The starting design is an antibody Fv modelled against a largely helical patch of an archaeal DUF211 domain-containing protein, with VH supplying most of the packing and VL most of the salt bridges. All structures and outcomes here are computed, not measured.

Target: MGETTTTVRIRRLVLDVLKPHQPRMDVLAYAVAELAGVNSVNLTRTETDSSTEGIVVTIVGDNLIYKDIENVLRDYGSSIHSVDEVVAGEQIIDSVALPDEEER

Starting design: VH: EVQLVQSGAEVKKPGASVKVSCKASGYNFLYRAIHWVRQAPGQGLEWIGGIVPVDGWTYYRRKFQGRVTMTADTSTSTVYMELSSLRSEDTAVYYCARGSPRKDTGIGYFDYWGQGTLVTVSS VL: DVQVTQSPSSLSASVGDRVTITCRSSQSIDDDNGSNRLSWYLHKPGKAPQLLIYDVSNRLSGVPDRFSGSGSGTDFTLTISSLQPEDFATYYCLQKHDTLATFGQGTKVEIK

Backbone model:
């Protein structure tokens, strides 16, 4: 049995987030990026309406804690609509194509 | 070191306005929220609202909506809280406090506080 | 708005006593599976409030281990296992809900 274990952790999250027009995306990105275990974050706007914006939040790190991320988003008036991708393990892998996108 | 230094005590008449300043140092002022909390004599702590300096985003307790305005001067790393239409019940010590950091796990708490500013509203 | 109620409003205790203060929220803090954005503060006259406990149970660095926090849902507790002379103060819980924050009304701990 392996006596030295490597740590399995959440390494990447892709979130569909509903954000008010304020704060600006750089404010929210900065806040998420300051969390322990986060290495980098990308915010990409996908849609906008008169009061809110839909954004995709991609987070990569050594130890992502979903609840801390959710709490920071809520502190800044945002909410998670869905979790679109999760990568767990000792290393990060690229996104996997959906089954219907790879029709046999 | 993180420091928040507030302006001195004020005496105002009912119906006037007061503007309290909070000068920040020792951290990234632009991207960290500053909140305001007050304590009236014989009362508990009361949260008023907060501001994120870099974009001027504010959020206020409904009770103060329409009477409070928070602003930031990024060139001096100073936040201001202005409370208008003062009443005797607005007599309180007003504190600024820094929103919690992200570096370790802290969320939703106030880790550094200014020294407080006494505002007295009397006829 | 979320309402937060502390009990008791005041208590008298002697050095060495175990003190328990409760904080009740009108709305569950962990309605999204265990996220608890509740903190505890100590406040003495003439001084700024001091953070003691964050995220329900985490002591801030430098806070003595006689202070502990617990709870979930709507009910939270601060416990001082053996009251010291410097612990006579007013204690507040604070709940964050989205961008908003609400203090409990405070619990004054007085010397008996």
């Amino acid at each position: 049995m392996g006596e030295t274990t490597t740590t399995v952790r959440i390494r990447r999250l892709v979130l569909d987030v509903l954000k008010p027009h304020q704060p600006r995306m750089d404010v929210l990105a900065y806040a998420v990026a300051e969390l322990a275990g986060v290495n980098s974050v990308n915010l990409t706007r996908t849609e906008t309406d008169s009061s809110t914006e839909g954004i995709v939040v991609t987070i990569v790190g050594d130890n992502l804690i979903y609840k801390d991320i959710e709490n920071v988003l809520r502190d800044y008036g945002s909410s998670i609509h869905s979790v679109d991708e999760v990568v767990a393990g000792e290393q990060i892998i690229d996104s996997v194509a959906l089954p219907d996108e790879e029709e046999r | 070191e993180v420091q928040l230094v507030q302006s001195g005590a004020e005496v105002k008449k009912p119906g006037a306005s007061v503007k309290v300043s909070c000068k920040a140092s020792g951290y990234n002022f632009l991207y960290r929220a500053i909140h305001w909390v007050r304590q009236a004599p014989g009362q508990g702590l009361e949260w008023i609202g907060g501001i994120v300096p870099v974009d001027g985003w504010t959020y206020y307790r409904r009770k103060f909506q329409g009477r409070v305005t928070m602003t930031a001067d990024t060139s001096t790393s100073t936040v201001y809280m202005e409370l208008s239409s003062l009443r005797s019940e607005d007599t309180a010590v007003y504190y600024c406090a820094r929103g919690s950091p992200r570096k370790d796990t802290g969320i939703g708490y106030f880790d550094y506080w200014g020294q407080g500013t006494l505002v007295t509203v009397s006829s | 708005d979320v309402q937060v109620t502390q009990s008791p409003s005041s208590l008298s205790a002697s050095v060495g006593d175990r003190v328990t203060i409760t904080c009740r929220s009108s709305q569950s803090i962990d309605d999204d599976n265990g996220s608890n954005r509740l903190s505890w503060y100590l406040h003495k006259p003439g001084k700024a409030p001091q953070l003691l406990i964050y995220d329900v149970s985490n002591r801030l660095s430098g806070v003595p281990d006689r202070f502990s926090g617990s709870g979930s849902g709507t009910d939270f507790t601060l416990t001082i296992s053996s009251l010291q002379p410097e612990d006579f103060a007013t204690y507040y819980c604070l709940q964050k809900h989205d961008t908003l924050a609400t203090f409990g009304q405070g619990t004054k701990v007085e010397i008996k």

Numbering runs sequentially along each chain. Antibody residues are marked VH or VL, and unmarked residues are the target's.

VH Tyr31 lies against Asp26, Val27 and Tyr30, VH Trp57 against Gln22, Pro23 and Tyr76, and VH Ile107 against Leu35, Asp68, Asn71 and Val72. VL Arg37 and VL Lys96 pair with Asp75, and VL Asp98 with Arg74.

Q: Would you keep or drop a design with leucine in place of VH Gly99?

A: Keep it; predicted binding improves, making it the current lead. The glycine, in CDR-H3, has no lasting contact, whereas leucine rests against Asp75, and VH Val52 now meets Tyr76. The added side chain probably fills empty space.

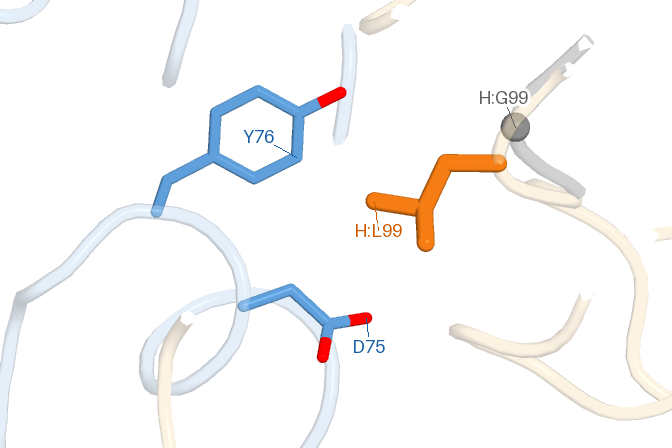
Leucine (orange) in place of VH Gly99 (gray), with target Asp75 and Tyr76 (blue). Dashes in these pictures mark polar contacts in a single prediction; the discussion ignores those that don't recur across predictions.

Q: Tighter or looser binding with lysine in place of VH Gly108 and tyrosine in place of VL Asp32?

A: Much looser, by prediction. The lysine in CDR-H3, like the glycine, only grazes the target. In CDR-L1, the current lead's salt bridge to Arg74 gives way to tyrosine packing against Asn71 and Arg74. Lost charge pairing or added bulk could be responsible, but neither mutation is tested alone.

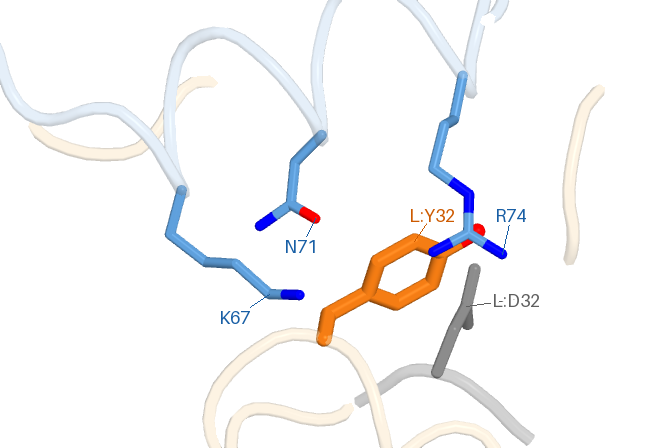
Tyrosine in place of VL Asp32 near target Lys67, Asn71 and Arg74, with the old binder laid onto the new pose.

Q: What are glycine in place of VH Leu99 and arginine in place of VL Thr99 likely to do to binding?

A: Likely diminish it greatly. The antibody cannot be placed reliably, so there are no new contacts to read. Restoring glycine alone would merely return us to the start, which suggests that the arginine in CDR-L3 does harm too, perhaps by repelling Arg74.

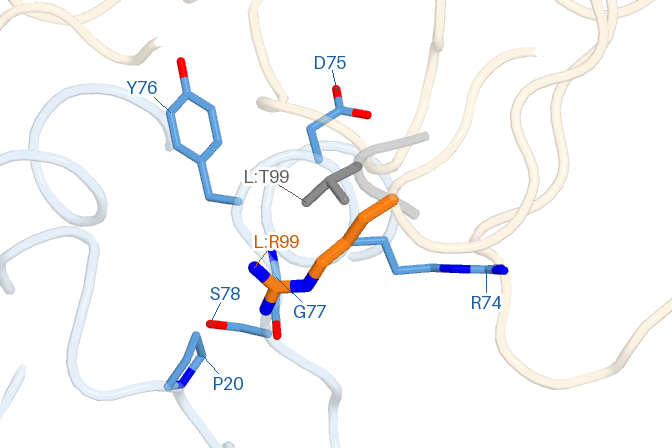
Arginine in place of VL Thr99, laid onto the earlier design's pose near target Arg74, Asp75 and Tyr76.

Q: Would you keep or drop asparagine in place of VH Tyr31?

A: Drop it; modelled binding suffers. This CDR-H1 tyrosine hydrogen-bonds to Asp26 and spreads across the helix. Asparagine still touches Tyr30 and adds a backbone hydrogen bond to Tyr76, but gives up Asp26 and Val27, while VH Asn28 loses Tyr30. A small amide apparently cannot replace the broad ring.

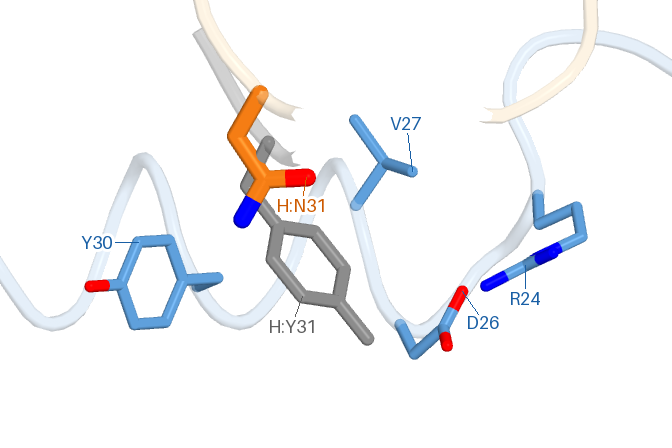
Asparagine in place of VH Tyr31, with target Asp26, Val27 and Tyr30.

Q: Tighter or looser with tryptophan in place of VL Thr99?

A: Looser, as computed. Threonine skims the stretch from Arg74 to Gly77. Tryptophan settles against Gly77, but VL Arg37 ends up near the like-charged Arg74, and VH Ile107 loses Leu35 and Asp68. The large ring may be nudging the whole interface.

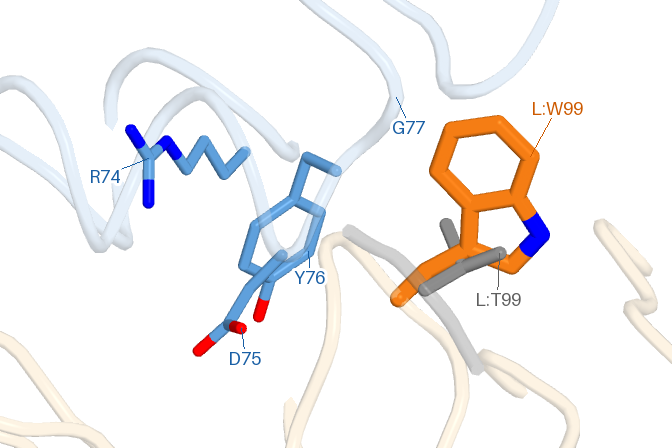
Tryptophan in place of VL Thr99, with target Arg74 through Gly77.

Q: What is glutamate in place of VL Asp32 likely to do?

A: Likely nothing to predicted binding, so the current lead stays. The longer acid loses the Arg74 salt bridge and only brushes Glu70 and Arg74, suggesting that this bridge is worth little by itself.

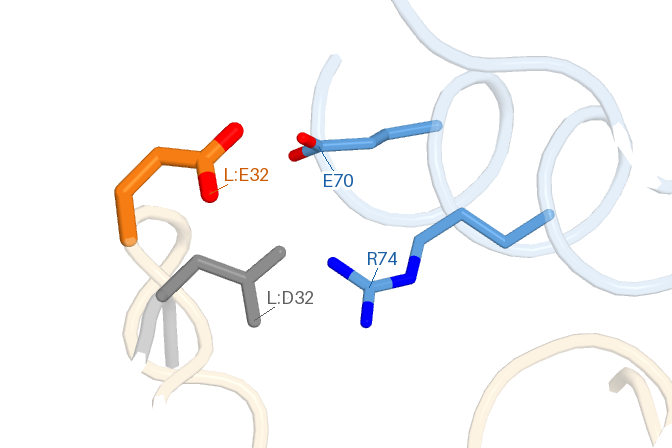
Glutamate in place of VL Asp32, with target Glu70 and Arg74.

Q: Keep or drop a design with leucine in place of VH Trp57 and arginine in place of VL Thr99?

A: Drop it; predicted binding suffers badly, and no dependable pose emerges. Leucine removes the CDR-H2 ring that covers Gln22, Pro23 and Tyr76, and the arginine is already under suspicion. Their shares of the loss cannot be separated.

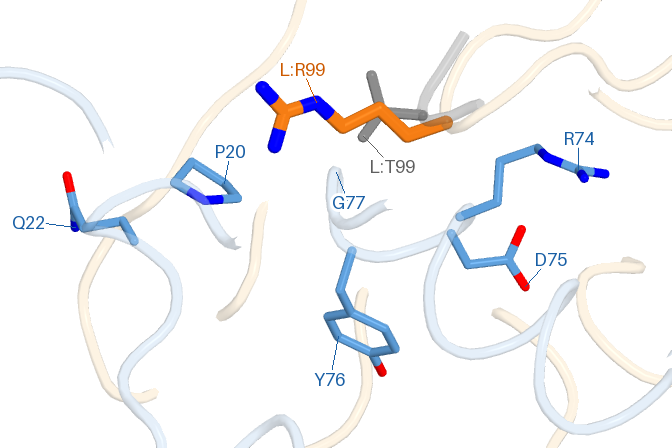
Arginine in place of VL Thr99, with target Pro20, Gln22 and Arg74 through Gly77.

Q: Tighter or looser with leucine in place of VH Gly56?

A: Neither, really, in the prediction, and glycine stays. Both residues scarcely reach Gln22 from CDR-H2, so the extra carbon seems to find nothing to cover. VL Asp98 loses its bridge to Arg74 without evident cost.

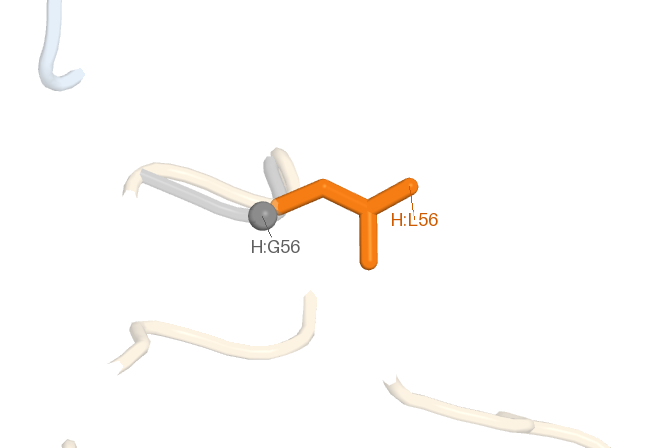
Leucine in place of VH Gly56, with no target residue near enough to draw.

Q: What are serines in place of VH Asn28 and VH Asp55 likely to do?

A: They are expected to diminish binding. The first gives up a hydrogen bond to Tyr30. The second still touches Arg24 but loses the hydrogen bonds to Gln22 and the Arg24 backbone. Either loss may matter, and a new salt bridge from VH Arg102 to Asp75 apparently does not compensate.

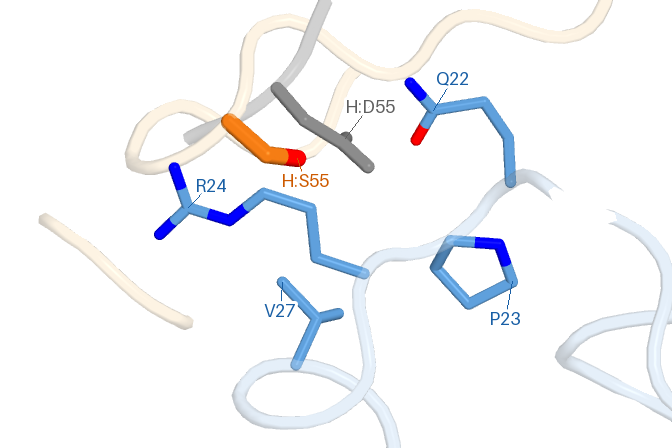
Serine in place of VH Asp55, with target Gln22, Pro23, Arg24 and Val27.

Q: Keep or drop aspartate in place of VH Leu30 together with serine in place of VL Asn58?

A: Keep them; computed binding improves, and both enter the current lead. Neither position, in CDR-H1 or CDR-L2, holds a stable contact before or after. The contacts do not explain this gain, and neither mutation can take sole credit.

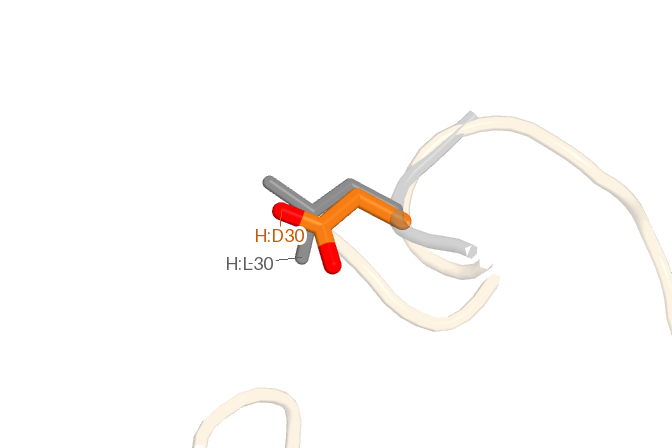
Aspartate in place of VH Leu30, with no target residue close enough to show.

Q: Tighter or looser with leucine in place of VH Pro101?

A: Tighter, by prediction, and this becomes the current lead. Proline hardly reaches Glu34 and Leu35, whereas leucine extends from CDR-H3 onto Ala31, Glu34 and Val72. VH Leu99 also gains Tyr76, and VH Lys103 meets Asp68. Nonpolar packing across the helices seems to outweigh the lost salt bridge between VH Arg32 and Glu34.

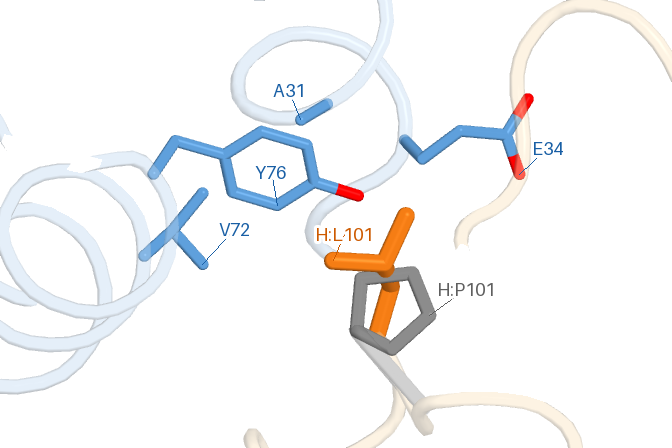
Leucine in place of VH Pro101, with target Ala31, Glu34, Val72 and Tyr76.

Q: What is isoleucine in place of VL Thr99 likely to do?

A: Likely nothing; modelled binding holds level, and threonine stays. Isoleucine turns glancing contacts into packing against Asp75 and Tyr76. Its compact, branched shape resembles threonine's, which may be why it is tolerated, but the added contact earns no advantage.

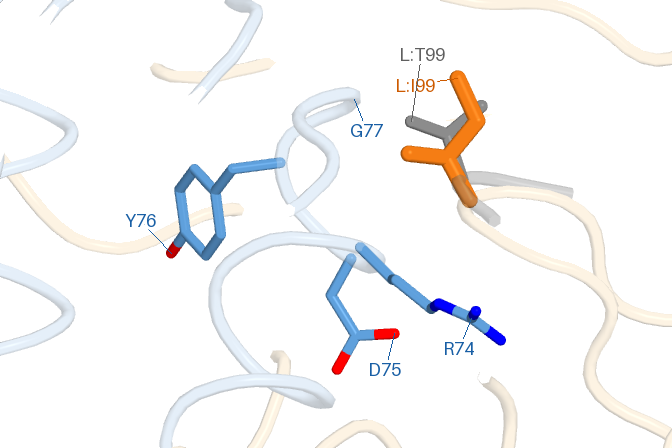
Isoleucine in place of VL Thr99, with target Arg74 through Gly77.

Q: Would you keep or drop glutamine in place of VL Arg37?

A: Drop it; predicted binding falls sharply. Glutamine preserves this CDR-L1 position's packing against Asn71, but offers Asp75 a neutral hydrogen bond instead of a salt bridge. VH Leu99 also loses Tyr76, and VH Leu101 loses Val72, though other contacts form. The positive charge probably anchors this part of the interface.

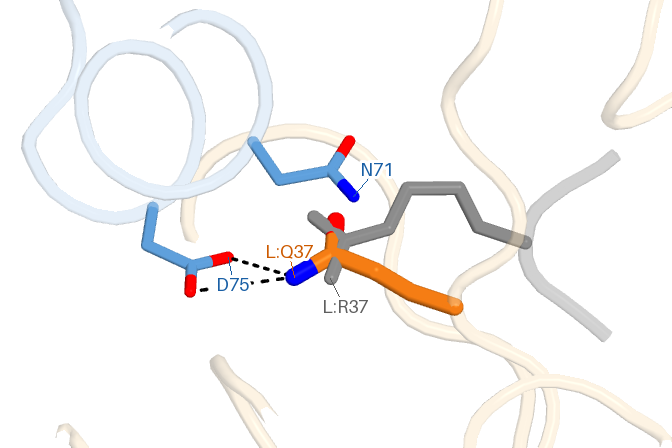
Glutamine in place of VL Arg37, with target Asn71 and Asp75.

Q: Tighter or looser with tryptophan in place of VH Asn28?

A: Neither, really, as modelled, so asparagine remains. Tryptophan still lies against Tyr30 but lacks the hydrogen bond. Its larger surface may make up the difference, or the bond may matter little.

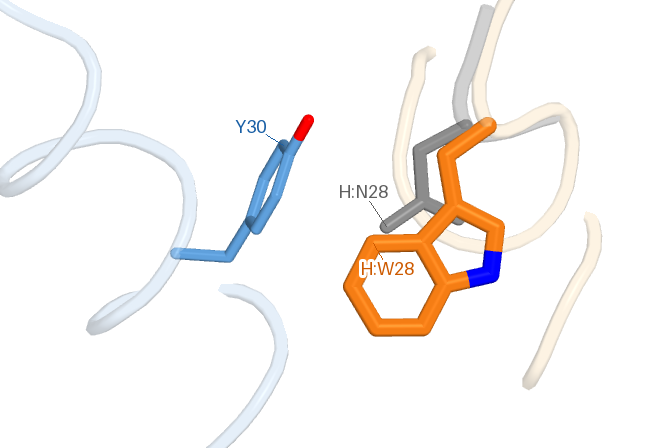
Tryptophan in place of VH Asn28, with target Tyr30.

Q: What are phenylalanine in place of VH Ala33 and lysine in place of VH Arg102 likely to do?

A: Likely nothing to computed binding, and neither is carried forward. Phenylalanine presses against Tyr76, which alanine only skirts, while neither basic residue engages the target steadily. Once again, more contact need not mean a better prediction.

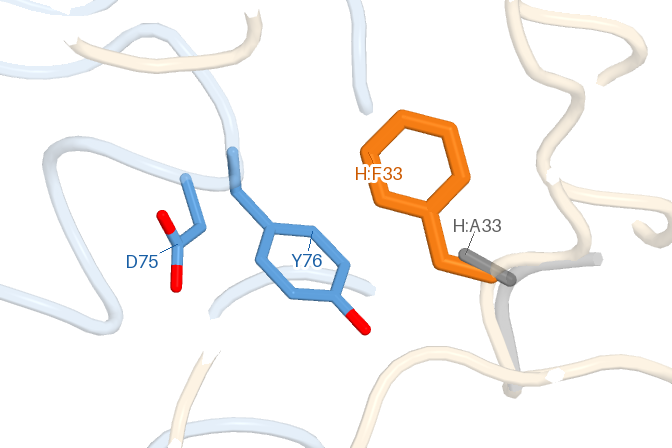
Phenylalanine in place of VH Ala33, with target Asp75 and Tyr76.

The best design overall has leucines in place of VH Gly99 and VH Pro101, aspartate in place of VH Leu30, and serine in place of VL Asn58. It is predicted to bind far better than the start, with a confidently modelled interface.

Final design: VH: EVQLVQSGAEVKKPGASVKVSCKASGYNFDYRAIHWVRQAPGQGLEWIGGIVPVDGWTYYRRKFQGRVTMTADTSTSTVYMELSSLRSEDTAVYYCARLSLRKDTGIGYFDYWGQGTLVTVSS VL: DVQVTQSPSSLSASVGDRVTITCRSSQSIDDDNGSNRLSWYLHKPGKAPQLLIYDVSSRLSGVPDRFSGSGSGTDFTLTISSLQPEDFATYYCLQKHDTLATFGQGTKVEIK

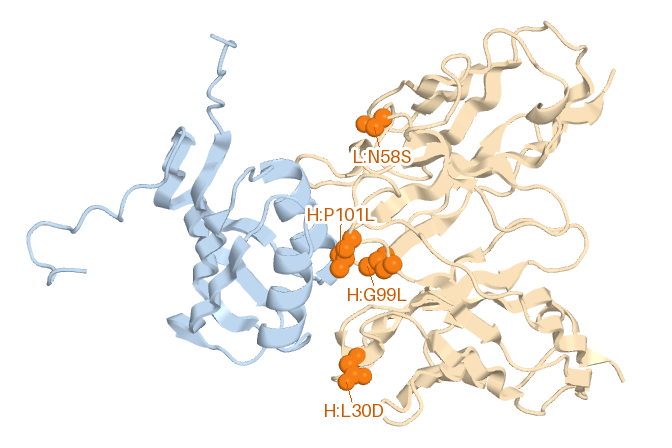
The final complex, with the target pale blue, the binder pale orange and side chains that differ from the start as orange spheres.

For this target, the predictions favor leucine-like side chains at VH 99 and VH 101, covering Tyr76 and the helical surface around Ala31 and Val72. They favor a positive charge at VL 37 facing Asp75, alongside VL Lys96, and a broad aromatic at VH 31 across Asp26, Val27 and Tyr30. VH Trp57 and VH Asp55 look worth preserving against the loop from Gln22 to Arg24, although that evidence comes from paired mutations. The predictions argue against neutralizing VL Arg37, shrinking VH Tyr31, or giving VL 99 a large side chain such as tryptophan or, probably, arginine.